User: What is the target, and where does the antibody sit on it?

Reply: It is a helix-turn-helix domain protein from Paenibacillus. The antibody Fv is modelled on a patch of helices and their adjoining loops.

User: The target sequence is: MKIKVGRCRIREFRLALGWTQENLSERSGVGRTSISQYETKSHGEGMPLVTAVALADALGVSPRDLYEWLNEE

The starting Fv, numbered sequentially along each chain, is: VH: EVHLVESGGALVKPGGSLKLSCAASGFTEIPYLLSWVRQTPDKRLEWVATITQLGTWIYYPDSVKGQFTISRDNAKNTLYLQMSSLKSEDTAMYYCSIKRNIKGPYWGQGTSVTVSS VL: DVLMTQTPLSLPVSLGDQASISCKSSQSLLNDEGINLLEWYLQKPGQSPKLLVYKASNRFSGVPDRFSGSGSGTDFTLKISRVEAEDLGTYYCFQSNDDNYAFGGGTKLEIK

In silico complex, binder last:
Amino acid sequence: MKIKVGRCRIREFRLALGWTQENLSERSGVGRTSISQYETKSHGEGMPLVTAVALADALGVSPRDLYEWLNEE
Amino acid sequence: EVHLVESGGALVKPGGSLKLSCAASGFTEIPYLLSWVRQTPDKRLEWVATITQLGTWIYYPDSVKGQFTISRDNAKNTLYLQMSSLKSEDTAMYYCSIKRNIKGPYWGQGTSVTVSS
Amino acid sequence: DVLMTQTPLSLPVSLGDQASISCKSSQSLLNDEGINLLEWYLQKPGQSPKLLVYKASNRFSGVPDRFSGSGSGTDFTLKISRVEAEDLGTYYCFQSNDDNYAFGGGTKLEIK
């Protein structure tokens, strides 16, 4: 089974908390420009594990929750 | 569905301490914010603390910073507000609240705190 | 901190009247998505506040269409086209666009 990232859920989650990209940046320690780039990518790329943990911890979710996941045959 | 019950409100002398509790259930969507909001006798509403569901971010307004501590026990699904150095102006009905964007805010019934000699 | 100024503090009406309540903030409530994070609540005696309007103009589920919110940035208005007895109570505006959430001072809607 081949795992690939699908839709990034960061924007969905931060808006659920009422947070701007700058708010998430301050609370996660991840640069706002990087957050903006992750939010605009649709699939095919992920992020470094440390970055995923930092964002997920700030949002109160699991790092695995940050993306929808796709299988390729 | 969503159920919030505050408890622990009491009559307390100035300078005293009190810990409020909020039992929460029925809210399954993540992420969300938990807050304490108080209503003073003149009906003004004042937000006093906010915490993310996993306790990873906490914020207080300047009016209560250093005096109140919000915390959560995830195993018990319980939100707390530890209050210290209580003053007469802290007299209020204290509510807990859950909010996720437009899902909520859900409010409890409140618990009454009176600070009087 | 964001200061929320709500007027009037008391609004006596007759049933069937139109009512209008103003809320002004000390800074813009637009977020980076262009959305006004301004809400309106009604608190009836002995109850907790209930959401009426979110994002300045969106009625919450089950709220009658005689309630309408408008405004943007720093100036917001809640209108009730025909006041009914169930609408009596205290109205609050609330902002969540800053780390330090803030309420308006309240407007008591009451019968003359």

How are the changes judged?

Reply: Each mutant is compared with the parent, the best design so far. All structures and binding effects are computed predictions, not measurements.

User: What does heavy-chain P31V/L54V do?

Reply: It is predicted to weaken binding. In the parent, heavy-chain Pro31 rests against target Phe13, Leu17 and Val61, and Leu54 against target Gly60. The mutant cannot be placed reliably, so the cause is unclear.

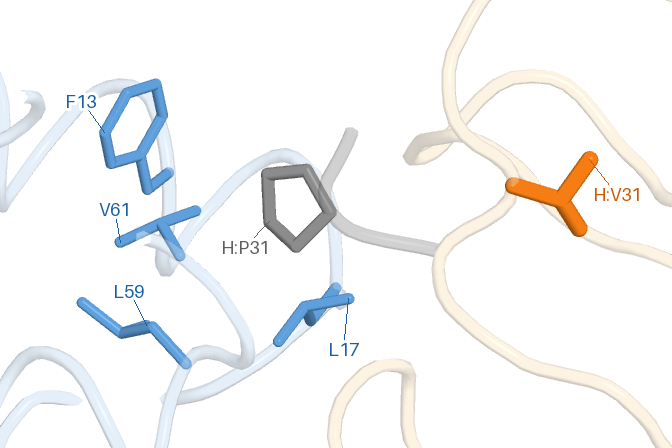
Heavy-chain P31V overlaid on the parent's pose near target Phe13, Leu17 and Val61, with the old side chain gray, the new orange and the target blue. Throughout, dashed lines are the polar contacts of just the one model drawn; only those that persist from model to model count as bonds in the text.

User: And light-chain D98E?

Reply: The modelled interaction is essentially unchanged. Neither acid keeps a steady target contact from this CDR-L3 position, so the parent stays.

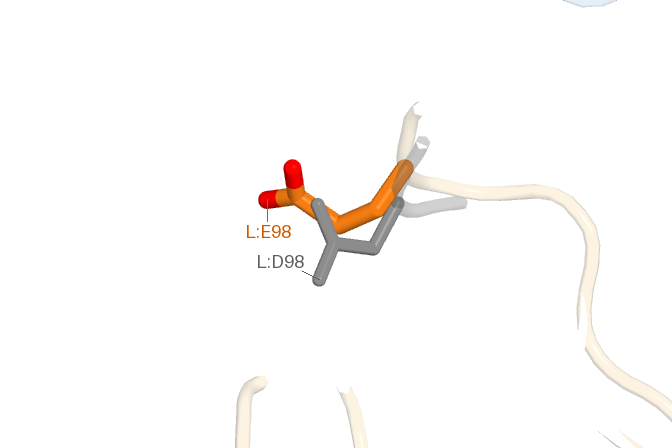
Light-chain D98E, with no target residue close enough to draw.

User: What about light-chain N97S, next door?

Reply: The calculation is indifferent to it. Neither asparagine nor serine engages the target consistently, and the change is set aside.

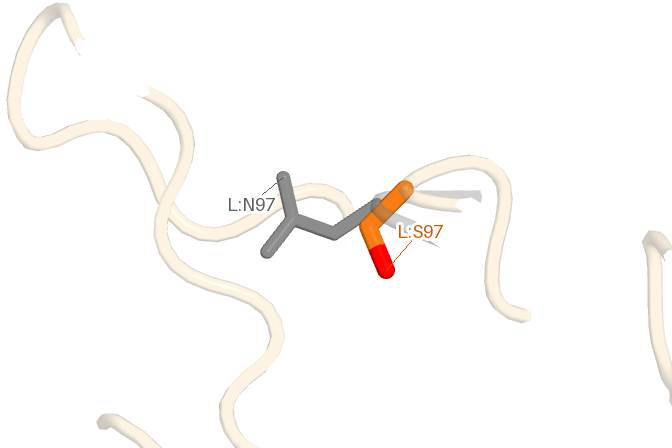
Light-chain N97S, with no target residue within drawing range.

User: How does heavy-chain T52D fare?

Reply: It is a large predicted loss. Heavy-chain Thr52 lies against target Trp19, where burying a charge may be costly, though the mutant has no dependable pose to confirm that.

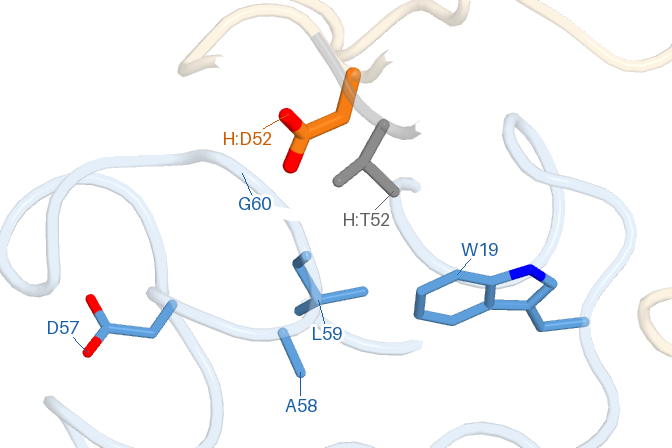
Heavy-chain T52D near target Trp19, Asp57 and Gly60.

User: And heavy-chain Y32W?

Reply: It is predicted to destabilize the complex greatly. Heavy-chain Tyr32 only grazes target Leu17. The larger indole may not fit, but the mutant's placement is uncertain.

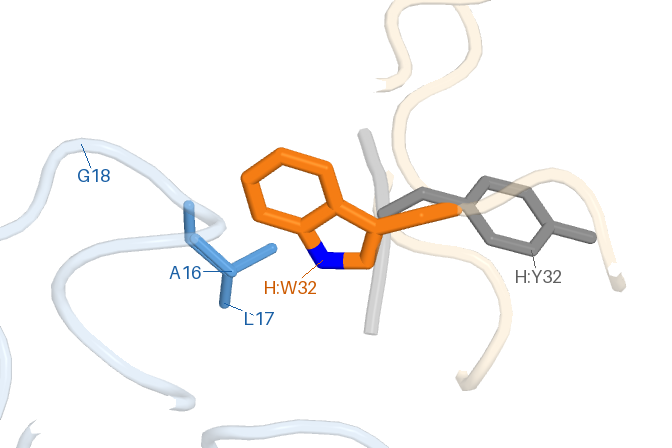
Heavy-chain Y32W overlaid on the parent's pose near target Ala16, Leu17 and Gly18.

User: What about heavy-chain Y32W/T52K/L54Y?

Reply: The calculation strongly disfavors it. All three side chains grow, at positions facing target Leu17, Trp19 and Gly60, and no reliable pose emerges. Y32W alone already brings a large predicted loss, so this says little about the others.

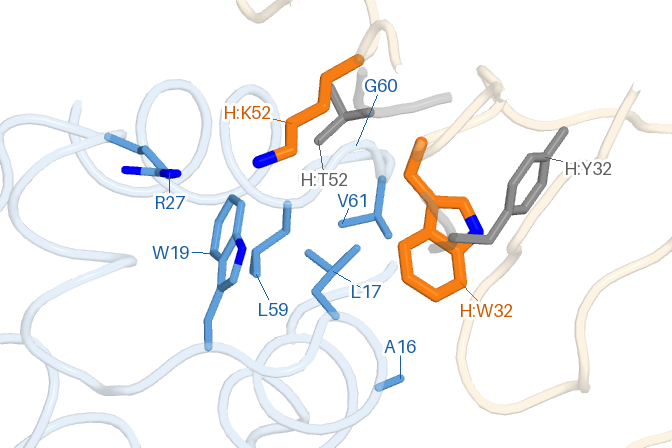
Heavy-chain T52K and Y32W near target Leu17, Trp19 and Gly60.

User: And heavy-chain P31G/L54F?

Reply: The modelled interaction gets weaker. Glycine removes the proline ring that meets target Phe13, Leu17 and Val61, while phenylalanine adds bulk by target Gly60. The pose is uncertain, and either change could be responsible.

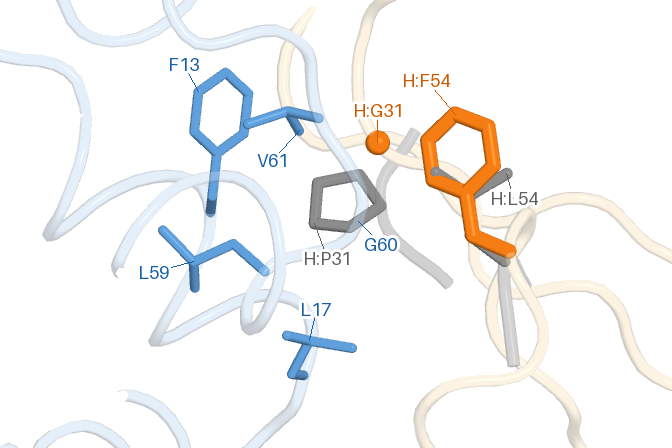
Heavy-chain P31G and L54F near target Phe13, Leu17, Gly60 and Val61.

User: What happens with heavy-chain Q53K and light-chain N97S?

Reply: The pair is predicted to strengthen binding and becomes the parent. Heavy-chain Gln53 hydrogen-bonds to the backbone of target Gly60. Lys53 bonds there through its own backbone and adds a salt bridge to target Asp65. Light-chain Ser97 only brushes target Gly18 and is neutral alone, so the lysine probably drives the gain.

The pose also shifts. Heavy-chain Pro31 loses its contacts, Tyr32 settles against target Phe13 and Ala16, and heavy-chain Glu29 pairs with target Arg9.

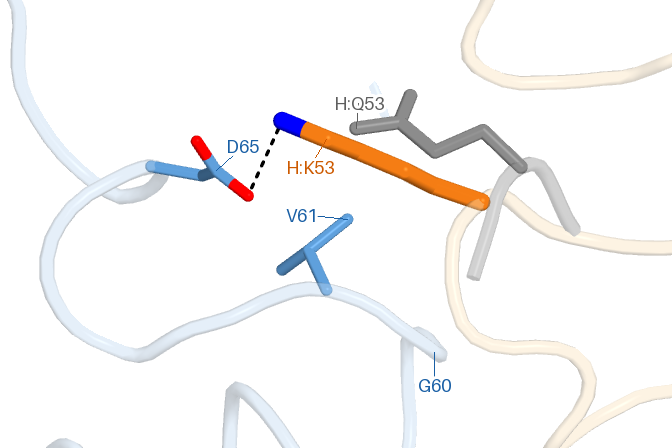
Heavy-chain Q53K near target Gly60, Val61 and Asp65, with the earlier binder overlaid on the new pose.

User: Next, heavy-chain K53A with light-chain E33D?

Reply: Predicted binding weakens sharply, with no trustworthy pose. Alanine cannot form a salt bridge with target Asp65, and the shorter aspartate may not reach target Arg11 and Arg14 as light-chain Glu33 does.

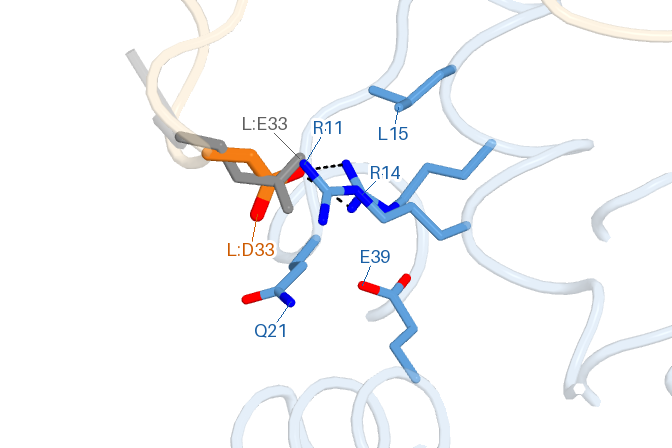
Light-chain E33D near target Arg11, Arg14 and Glu39.

User: What about heavy-chain T56R with light-chain D32F/D98S?

Reply: This is a large predicted loss. Heavy-chain Thr56 skims target Asp57 and Gly60. Light-chain Asp32 contacts target Thr20 and Gln21, while Asp98 now bonds to the backbone of target Gly18 and pairs with target Arg27. Removing both acids may hurt, but the mutant's pose is too uncertain to tell.

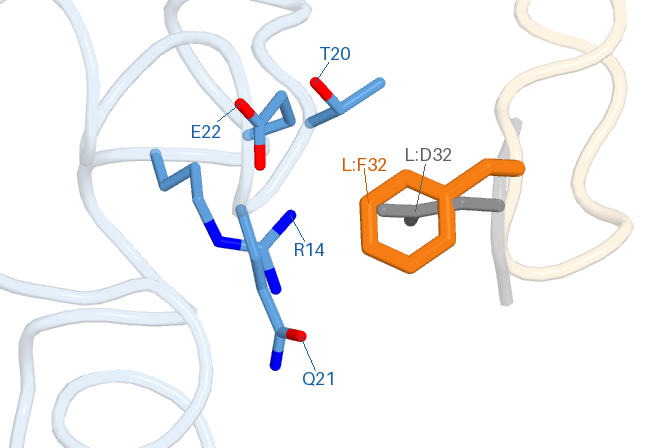
Light-chain D32F near target Arg14, Thr20 and Gln21.

User: And heavy-chain K99R with light-chain L37F/D98E?

Reply: The calculation favors it, and all three changes carry forward. Heavy-chain Arg99 reaches target Ala16, where lysine has no steady contact. Light-chain Phe37 keeps leucine's contact with target Gly18 and, along with light-chain Ile35, gains target Leu15. Light-chain Glu98 keeps the backbone bond but trades the Arg27 salt bridge for contact with target Asn23. Broader nonpolar packing may explain the gain, though no change is isolated.

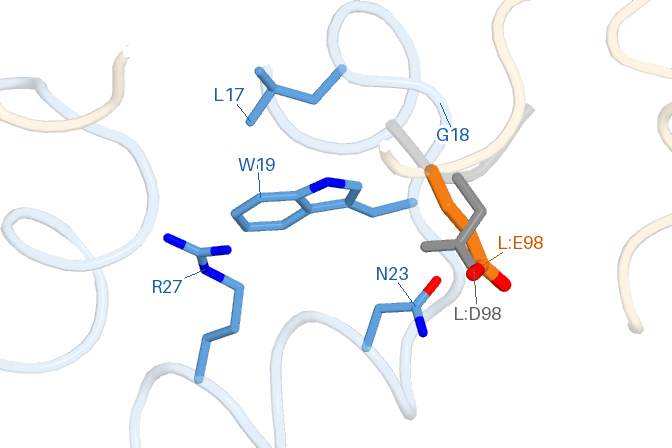
Light-chain D98E near target Gly18, Asn23 and Arg27.

User: How does heavy-chain K53A with light-chain S97T do?

Reply: The modelled interaction gets much weaker. Heavy-chain Ala53 loses both the salt bridge to target Asp65 and the backbone bond to target Gly60, and heavy-chain Thr56 loses its bond to target Asp57. Light-chain Thr97 brushes target Gly18 just as serine does, so the missing lysine is the likelier cause.

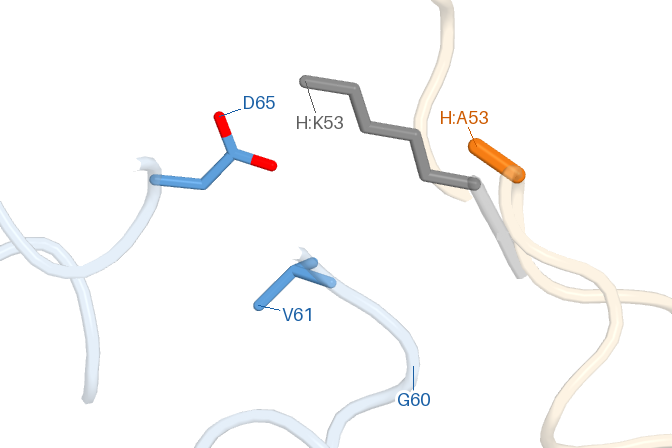
Heavy-chain K53A near target Gly60, Val61 and Asp65.

User: And heavy-chain Y32F with light-chain F37N/E98D?

Reply: It is predicted to destabilize the complex. Heavy-chain Phe32 keeps most of tyrosine's packing but loses the hydrogen bond to target Leu59. Light-chain Asn37 gives up target Leu15 and hardly reaches Gly18, while light-chain Asp98 regains target Arg27. The lost light-chain packing may contribute, but the effects cannot be separated.

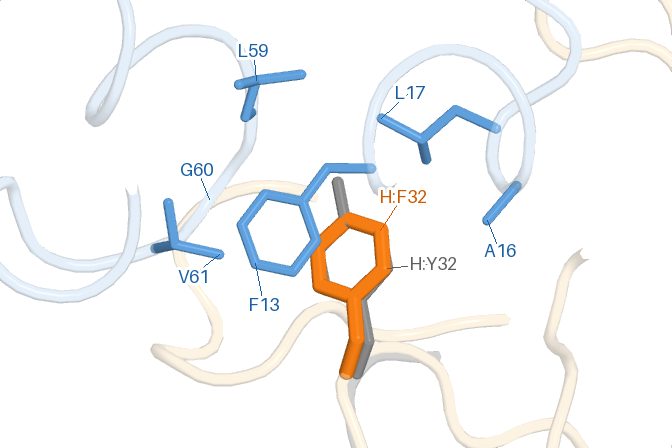
Heavy-chain Y32F near target Phe13, Ala16, Leu17, Leu59 and Val61.

User: What about heavy-chain Y32L with light-chain I35W?

Reply: It is strongly disfavored by the calculation. Heavy-chain Leu32 keeps target Phe13 and Val61 but loses Ala16, Leu17 and Leu59, suggesting that a flat ring fills this site better. Light-chain Trp35 still meets target Leu15, but light-chain Lys55 now sits near target Arg11, a possible repulsion.

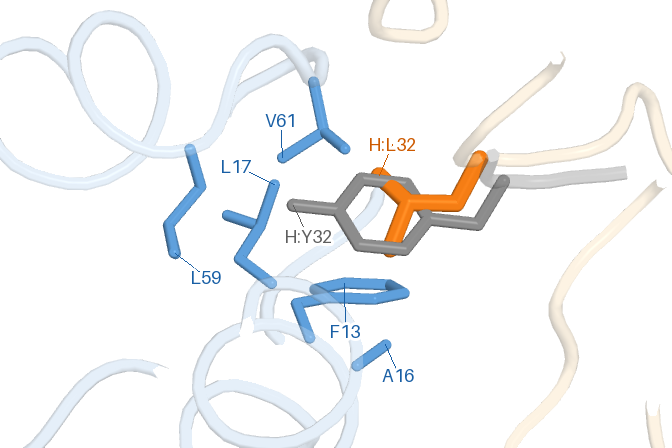
Heavy-chain Y32L near target Phe13, Ala16, Leu17 and Val61.

User: And heavy-chain Y32F/T56D with light-chain S96T?

Reply: It is predicted to weaken binding greatly. Heavy-chain Asp56 replaces a hydrogen bond to the backbone of target Asp57 with a like charge beside that residue, a plausible cause. Heavy-chain Lys53 loses its bond to target Gly60, and heavy-chain Phe32 again lacks target Leu59. Light-chain Thr96, like serine, only skims target Leu17 and Gly18.

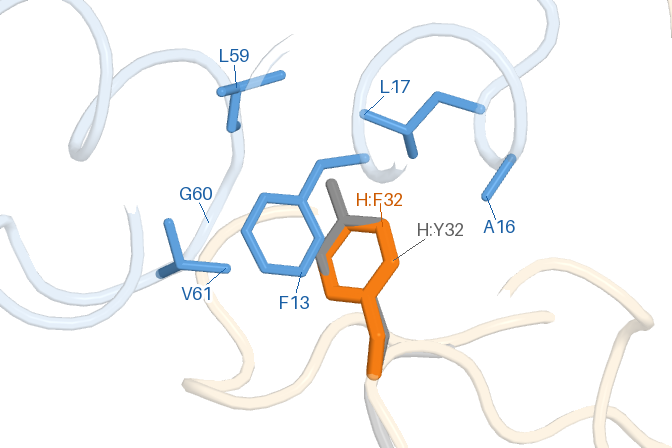
Heavy-chain Y32F near target Phe13, Leu17, Leu59 and Val61.

User: What does light-chain Y101R do?

Reply: It is predicted to stabilize the complex and is carried forward. Tyrosine and arginine both hydrogen-bond to the backbone of target Leu17, so the contacts do not explain the gain.

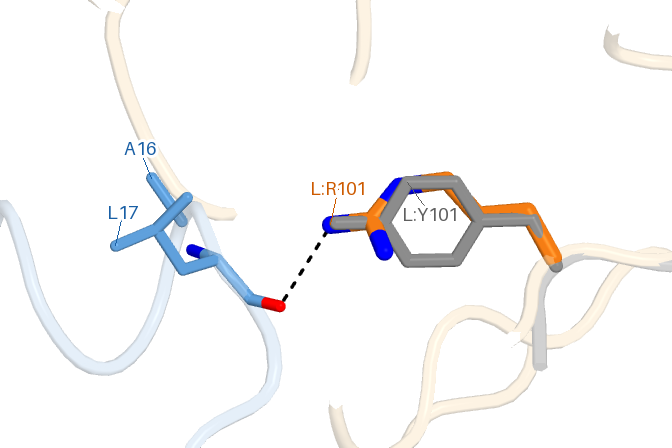
Light-chain Y101R near target Ala16 and Leu17.

User: And heavy-chain Y32F/L34M?

Reply: It is a predicted gain and becomes the parent. Heavy-chain Phe32 loses target Leu59 but still lies against Phe13, Ala16, Leu17 and Val61. Heavy-chain residue 34 has no steady target contact before or after, so the gain is unexplained. Tyrosine's hydroxyl appears dispensable here, suggesting that the earlier Y32F losses owe much to the accompanying changes.

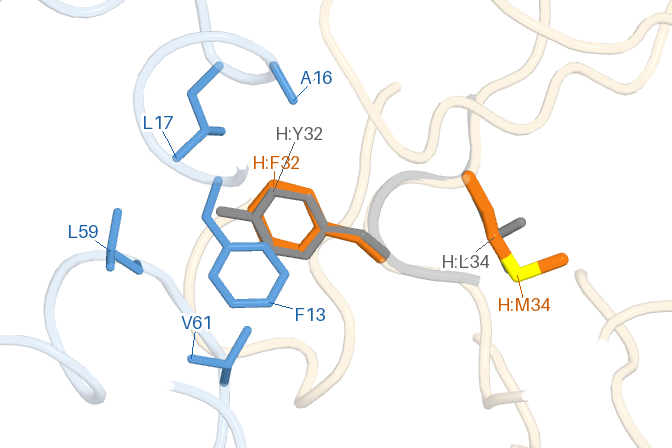
Heavy-chain Y32F and L34M near target Phe13, Ala16, Leu17 and Val61.

User: Which design is best overall?

Reply: That last mutant, with heavy-chain Y32F/L34M/Q53K/K99R and light-chain L37F/N97S/D98E/Y101R. Its predicted binding is far stronger than the starting design's, and its interface is modelled with confidence.

Its sequence is: VH: EVHLVESGGALVKPGGSLKLSCAASGFTEIPFLMSWVRQTPDKRLEWVATITKLGTWIYYPDSVKGQFTISRDNAKNTLYLQMSSLKSEDTAMYYCSIRRNIKGPYWGQGTSVTVSS VL: DVLMTQTPLSLPVSLGDQASISCKSSQSLLNDEGINFLEWYLQKPGQSPKLLVYKASNRFSGVPDRFSGSGSGTDFTLKISRVEAEDLGTYYCFQSSEDNRAFGGGTKLEIK

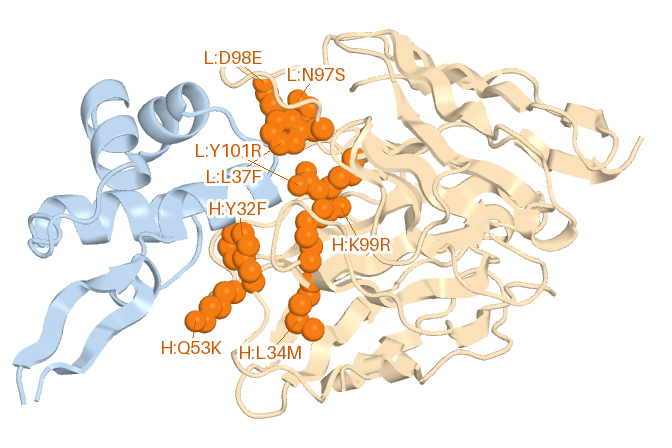
The final complex, with the target pale blue, the binder pale orange and side chains that differ from the start as orange spheres.

User: What does this target want from a binder?

Reply: The predictions favor nonpolar packing bordered by complementary charges. Heavy-chain position 32 suits a phenylalanine or tyrosine ring against target Phe13, Ala16, Leu17 and Val61. Heavy-chain Leu33 and Trp57 also cover target Leu17, while light-chain Ile35 and Phe37 cover target Leu15.

Around that core, they favor heavy-chain Lys53 facing target Asp65, and acids facing the target's arginines: heavy-chain Glu29 at Arg9, light-chain Glu33 at Arg11 and Arg14, and light-chain Asp99 at Arg27. Heavy-chain Lys53 and Leu54 bond to the backbone of target Gly60, and light-chain Glu98 and Arg101 to that of target Gly18 and Leu17.

On the heavy chain, the predictions argue against tryptophan at 32 and aspartate at 52, at least in the starting design. Leucine at 32, alanine at 53 and an acid at 56 also look worth avoiding, though each appears only alongside other changes.